User: What surface does this antibody Fv cover on its target, a putative iron-only hydrogenase system regulator from Bacillota?

Target: MKNVAIMAIIVENRDSVEKINSILHEYREFIIGRMGLPYNEKNISIISIILDAPKDKIDELSAKIGEIQHVKSNTLY

Starting binder: VH: QVQLVQSGAEVKKPGSSVKVSCKASGGSSGFVDLSWVRQAPGQGLEWMGGIDELRDTANYAQKFQGRVTITADESTSTAYMELSSLRSEDTAVYYCAREDWLMKASDFWGQGTLVTVSS VL: DIQMTQSPSSLSASVGDRVTITCRASQSVYNYLNWYQQKPGKAPKLLIYAADFLQSGVPSRFSGSGSGTDFTLTISSLQPEDFATYYCQQSRGLPLTFGQGTKVEIK

Predicted structure:
Amino acid sequence: MKNVAIMAIIVENRDSVEKINSILHEYREFIIGRMGLPYNEKNISIISIILDAPKDKIDELSAKIGEIQHVKSNTLY
Amino acid sequence: QVQLVQSGAEVKKPGSSVKVSCKASGGSSGFVDLSWVRQAPGQGLEWMGGIDELRDTANYAQKFQGRVTITADESTSTAYMELSSLRSEDTAVYYCAREDWLMKASDFWGQGTLVTVSS
Amino acid sequence: DIQMTQSPSSLSASVGDRVTITCRASQSVYNYLNWYQQKPGKAPKLLIYAADFLQSGVPSRFSGSGSGTDFTLTISSLQPEDFATYYCQQSRGLPLTFGQGTKVEIK
């Protein structure tokens, strides 16, 4: 059973951006939308990912992103 | 580190077509979107179109709509730009460039392909 | 389409000079403004993205500023390797569009 979800990601260190992009690519079959916005006033990058995936895959991705230092994320199901 | 290697220079007659290839290598495991940009002799840079890896779709500048086709073959990591109905003003260096969707910028460029259209 | 206008079209400067190039968009591009350097016979090279983020490997004498419609590239102390043509580009929307370029020459 697949769920639609949105994952918000705030990147506070741009060294993490390449790692995030690599992880997201592993889950590309489940990603139906994406947006990235560098926000120089706060020295952060804002990422929004729209997912359509089994819940265990969404949870798996969320855990991988959550392991990255200087990254805040939250997923709305 | 990403490298983009383009096919060699071509000389074409007016009314014909050209297909330029762009092979990505040494790349990261992340998304790879591509743009095609041309530069006529002594002139500035002009975006022609690009391809979105996530949606597997191409977008074109209106000026080239109907004459340009941009495609990609993921199995060979190669993108193609085909420009038809060539005119002398299409003489230019044609570049492929990687579009980083997070930076929203072209961070790696191919070496360029000179296409000369002469009667 | 969003038109990008650079000023000046060319300039002459000496090594050590502070150089400023401006770029104006016909409508707001927020911070989606990039700067590229191009030397003769070479592909463009990204210098600045998102208005003021320095690309990896680019010397700190390069800086960008601005938001909305008005943007500036600054080279704080011009070096011999900086003589090139500079292009701004908006990446807010399609089609992506470039300024006409600014050629920086040795005085």

Advisor: The heavy chain (HC) covers a target helix, around V17 to R28, and the neighboring strands. The light chain (LC) lies near target R14, P38 and N40. Numbering is sequential along each chain. All structures and outcomes here are computed, not measured. Each candidate is compared with the reference, the best design so far.

User: What's the likely effect of HC L102P?

Advisor: Likely a large loss in binding. This CDR-H3 leucine packs against target V17, N21 and I47. Proline yields no reliable pose, perhaps because it distorts the loop.

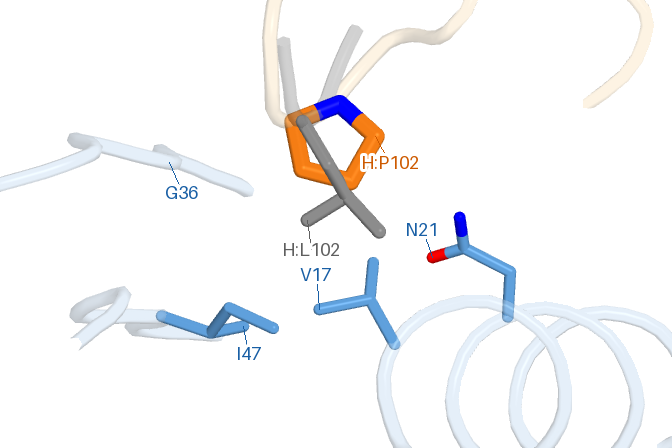
HC L102P beside target V17, N21 and I47, with the old side chain gray, the new orange and target residues blue. Each close-up shows one of several predicted models, with close polar atoms joined by dashes; some don't hold up in repeat predictions, and the text doesn't count them.

User: How do LC A50T and F53E affect binding?

Advisor: Negatively, as predicted. In CDR-L2, threonine adds a hydrogen bond to target N40, but glutamate gives up phenylalanine's packing on target R14 and Y39, which may cost more.

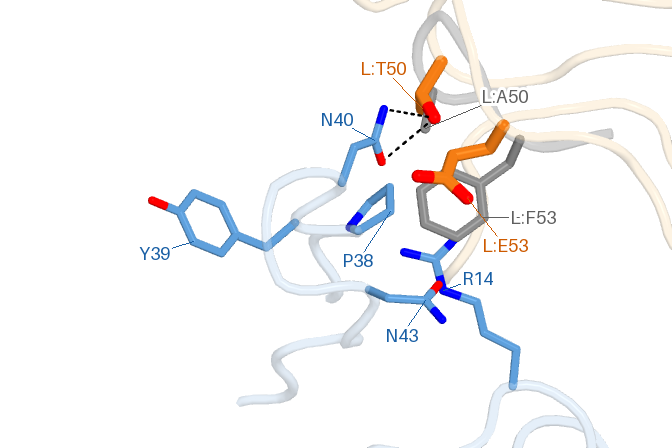
LC A50T and F53E with target R14, Y39 and N40.

User: Does HC L102F make a better binder?

Advisor: No, a worse one is predicted. No dependable pose emerges; the ring may be too bulky for leucine's spot by target V17 and I47.

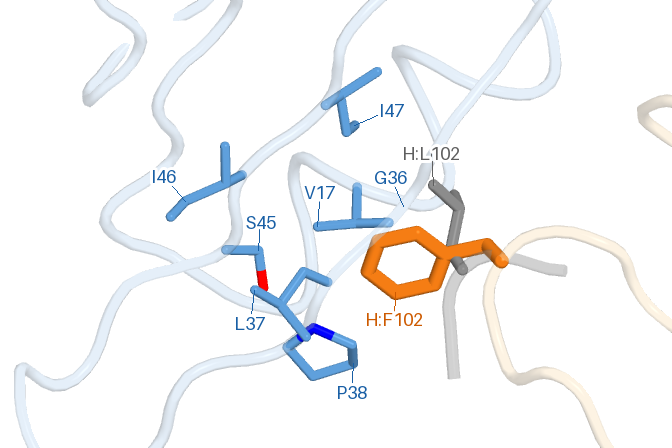
HC L102F with target V17 and I47.

User: What's the likely effect of HC L102I with LC F53I?

Advisor: Likely a gain, making this the reference. HC I102 keeps target V17 and I47 but leaves N21, while LC I53 keeps target R14 and N40 but leaves Y39. HC W101 now reaches target I47 and HC F31 packs on target N21, suggesting a snugger fit, though neither change can be credited alone.

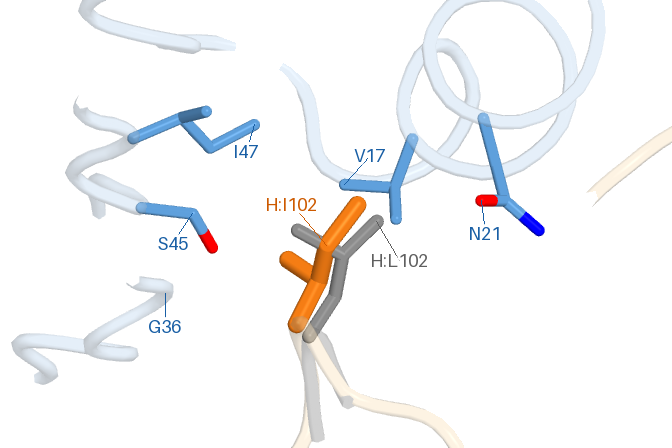
HC L102I with target V17, N21 and I47.

User: What's the effect of HC W101E with LC A50L?

Advisor: Strongly negative, by prediction. The CDR-H3 tryptophan hydrogen-bonds to target N21 and lies across L24, R34, M35, G36 and I47; the alanine sits against target P38. The candidate has no reliable pose, plausibly because glutamate cannot cover that largely nonpolar patch.

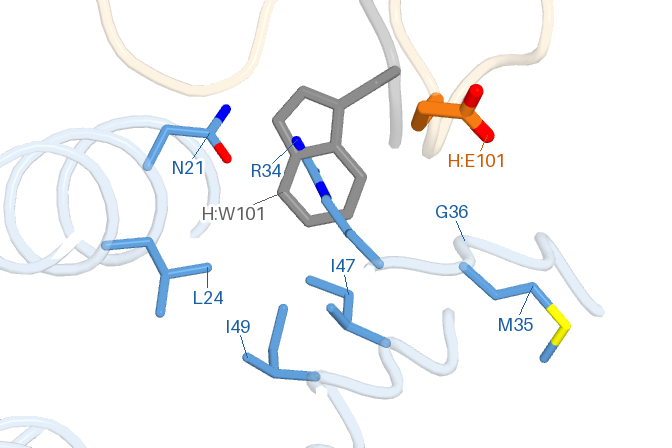
HC W101E with target N21, L24, M35 and I47.

User: Does HC F31E improve the binder?

Advisor: No, it is predicted to bind worse. This CDR-H1 ring spans target N21, L24, H25, R28 and R34. Glutamate holds only H25, suggesting that broad packing matters more here than a charge complementing the arginines.

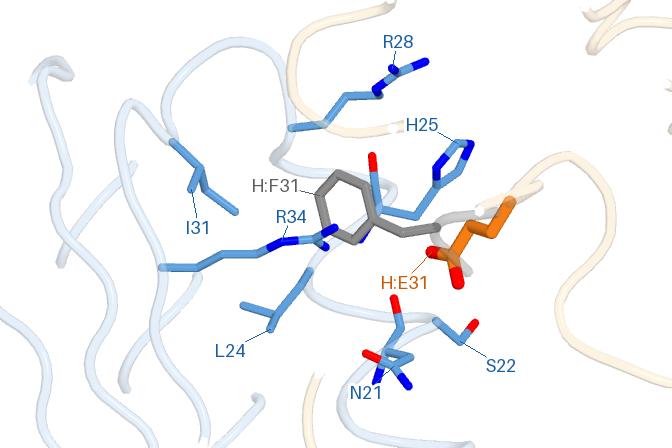
HC F31E with target L24, H25, R28 and R34.

User: What's likely with LC I53R?

Advisor: Likely no real change, so the reference stays. Arginine trades packing on target R14 and N40 for packing on P38 and N43 and hydrogen bonds to N40 and nearby backbone. LC N31 loses its bond to target P38, and the exchanges may cancel.

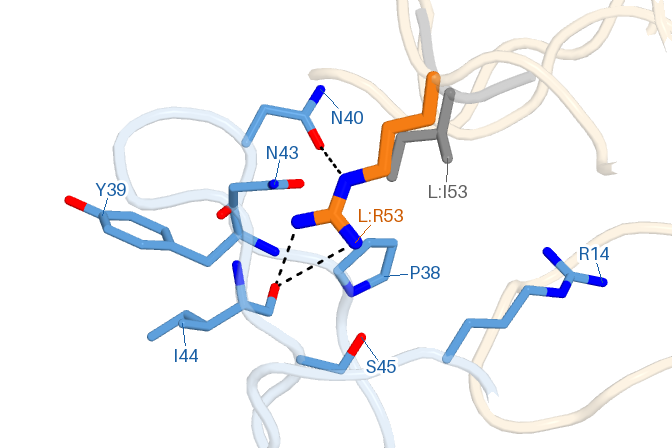
LC I53R with target R14, P38, N40 and N43.

User: How do HC W101A and I102L affect binding?

Advisor: Very negatively, in the prediction, with no trustworthy pose. Both sit against target I47. Leucine supports a pose in the starting design, so losing tryptophan's broad surface is the likelier cause.

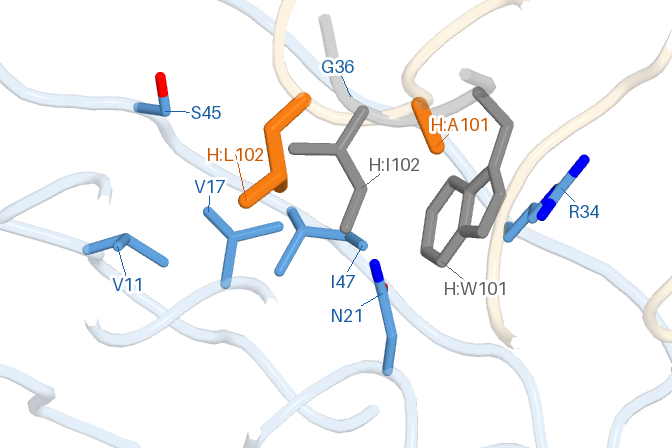
HC W101A and I102L with target V17, N21 and I47.

User: Do HC E53D and LC D52S make a better binder?

Advisor: Yes, by prediction, and both are carried forward. In CDR-H2, the shorter acid swaps a hydrogen bond to target H25 for a salt bridge and backbone hydrogen bond with R28. Serine keeps the hydrogen bond to target N40, which LC N31 and A50 now also bond. Either change could be responsible.

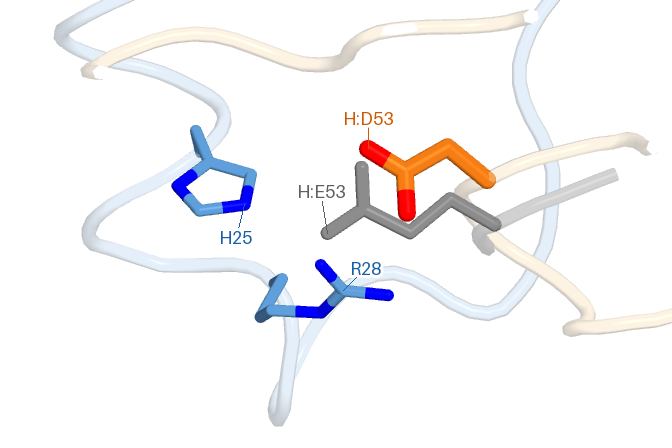
HC E53D with target H25 and R28.

User: What's the likely effect of HC G30F with D33K?

Advisor: Likely a large loss. Glycine only grazes the target helix; phenylalanine packs on L24, H25 and R28, but HC S29 and F31 lose their backbone hydrogen bonds. Lysine also replaces a salt bridge to target R34 with a like charge.

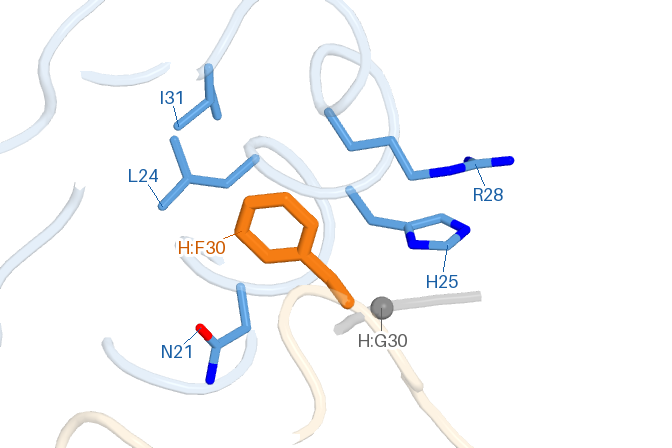
HC G30F with target L24, H25 and R28, the old binder overlaid on the new pose.

User: What's the effect of HC L54W?

Advisor: Negative, as modelled. Tryptophan keeps this CDR-H2 leucine's packing on target I31, G33 and R34 and adds I32. The contacts don't explain the loss.

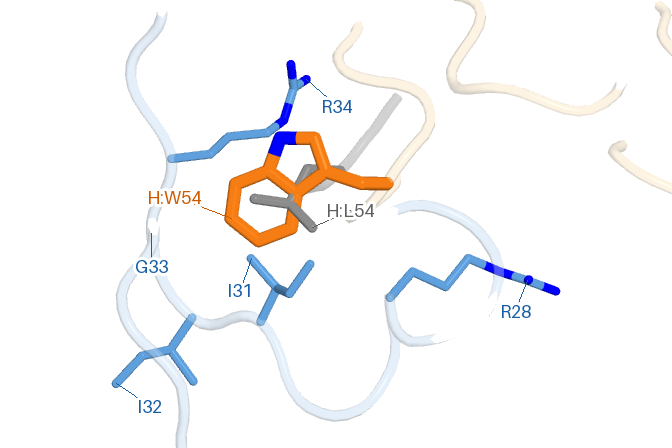
HC L54W with target I31, I32, G33 and R34.

User: Do HC I102L and LC S52D improve the binder?

Advisor: No, a much worse one is predicted. Leucine regains target N21 and aspartate still bonds target N40, but HC F31 loses its packing on the former and LC N31 its bond to the latter. These reversions may unsettle their neighbors, though their shares are unclear.

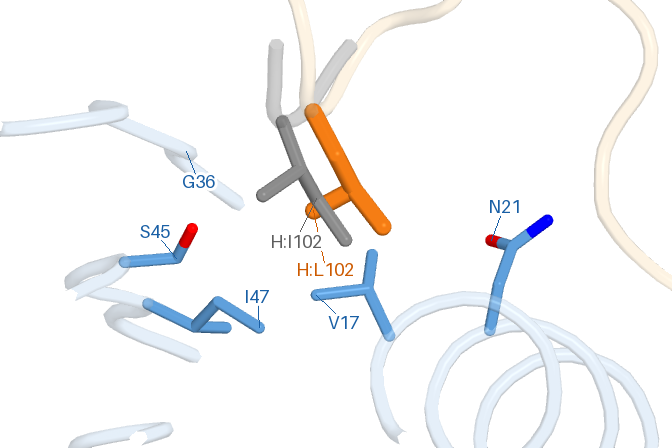
HC I102L with target V17, N21 and I47.

User: What's likely with HC G30I and D56N?

Advisor: Likely a large loss. Isoleucine packs on target H25, while asparagine drops aspartate's faint contact with target R28. HC S29 and F31 again lose their backbone hydrogen bonds, hinting that bulk at HC position 30 displaces the loop.

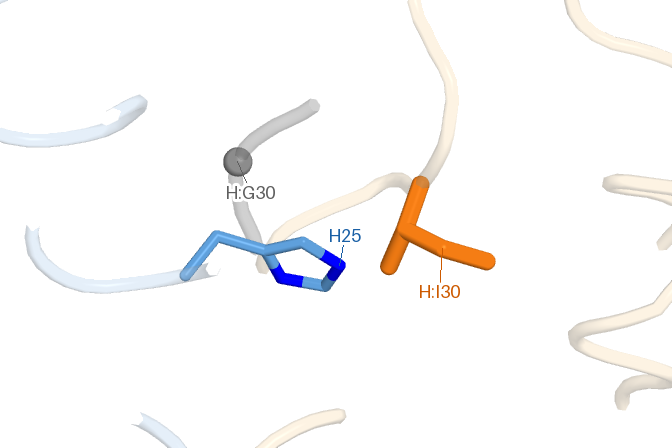
HC G30I with target H25, the old binder overlaid on the new pose.

User: What's the effect of HC M103L?

Advisor: Positive, by prediction, and it becomes the reference. This CDR-H3 methionine merely brushes target P38, whereas leucine packs on target V17, a suitably nonpolar partner. LC Y49 also gains packing on target P38, and LC L54 a backbone hydrogen bond to target R14.

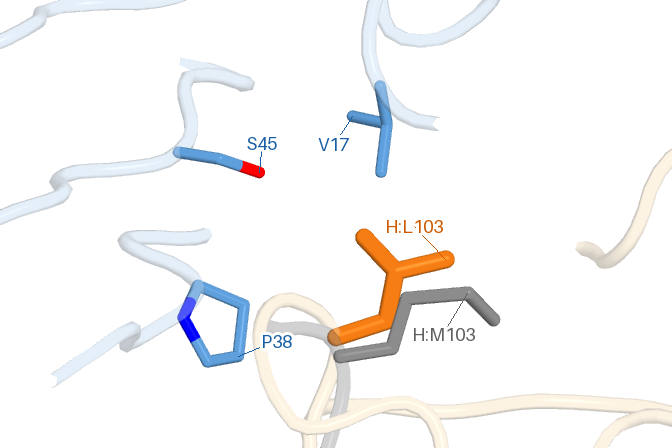
HC M103L with target V17 and P38.

User: Do HC S29G and F31S make a better binder?

Advisor: No, the prediction is far worse. HC position 29 loses its hydrogen bonds to target S22 and H25, and serine at HC position 31 retains just a trace of the ring's packing. CDR-H1 seems to release the helix, and HC D53 loses its salt bridge to target R28.

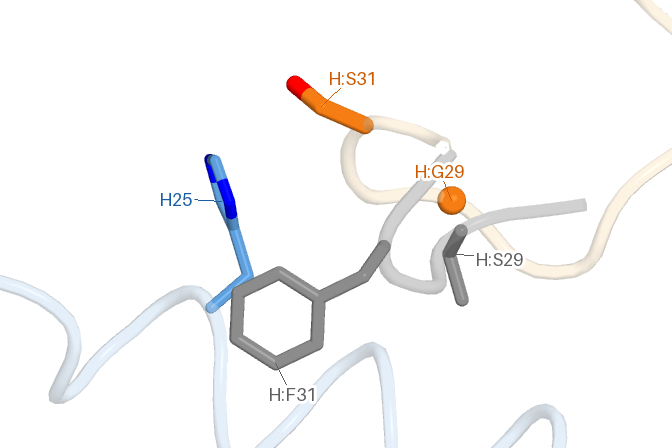
HC S29G and F31S with target H25, the old binder overlaid on the new pose.

User: What's the likely effect of HC K104N?

Advisor: Likely a loss. This CDR-H3 lysine packs on target L37 and P38, presumably through its long hydrocarbon stem. Asparagine instead bonds the backbone of target G36, and LC N31 loses hold of target N40.

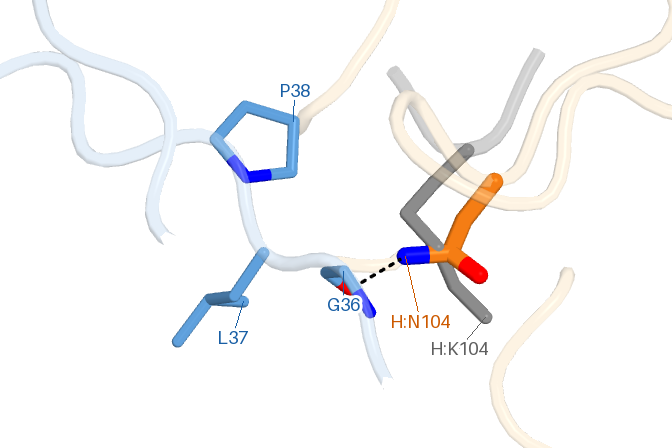
HC K104N with target G36, L37 and P38.

User: How does HC D100N affect binding?

Advisor: Positively, as predicted, so it joins the reference. This CDR-H3 aspartate sits near target E18, another negative charge. Neutral asparagine hardly touches target V17 or E18, so the gain probably comes from relieving repulsion.

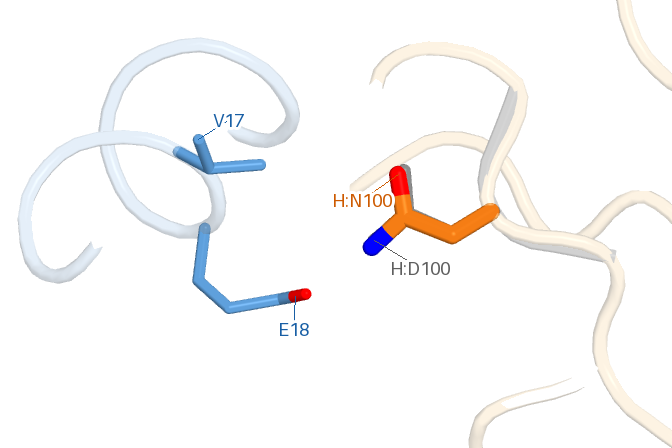
HC D100N with target V17 and E18.

User: Do HC R98Y and W101D improve the binder?

Advisor: No, a far worse one is predicted, without a reliable pose. The changes remove arginine's salt bridge to target E18 and tryptophan's packing across helix and strands; either could matter.

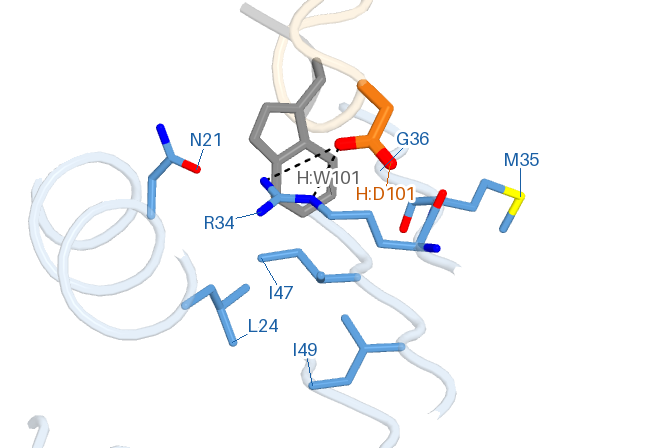
HC W101D with target N21, L24, M35 and I47.

User: Which design comes out best?

Advisor: The one carrying HC E53D, D100N, L102I and M103L with LC D52S and F53I. Its predicted binding is far better than the start's, and its interface is confidently modelled.

Final binder: VH: QVQLVQSGAEVKKPGSSVKVSCKASGGSSGFVDLSWVRQAPGQGLEWMGGIDDLRDTANYAQKFQGRVTITADESTSTAYMELSSLRSEDTAVYYCARENWILKASDFWGQGTLVTVSS VL: DIQMTQSPSSLSASVGDRVTITCRASQSVYNYLNWYQQKPGKAPKLLIYAASILQSGVPSRFSGSGSGTDFTLTISSLQPEDFATYYCQQSRGLPLTFGQGTKVEIK

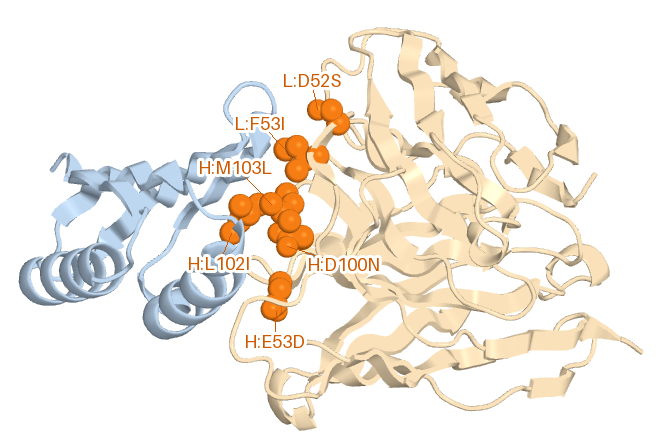
The final complex, target pale blue and binder pale orange, with side chains that differ from the start as orange spheres.

User: What does this target want from a binder?

Advisor: The predictions favor aromatic cover at HC F31 and W101, around target N21, L24 and R34, with moderate aliphatic side chains at HC positions 54, 102 and 103 and a long one at HC 104. They favor acids at HC 33, 52, 53 and 74 facing target R34 and R28, and HC R98 with neutral N100 near target E18. Target N40 takes hydrogen bonds from LC N31, A50 and S52, while LC position 53 accepts isoleucine or arginine.

They disfavor proline or phenylalanine at HC 102, tryptophan at HC 54, and an acid at HC 31 or 100. Replacing HC W101 or enlarging HC G30 also looks costly, though both appear only alongside other changes.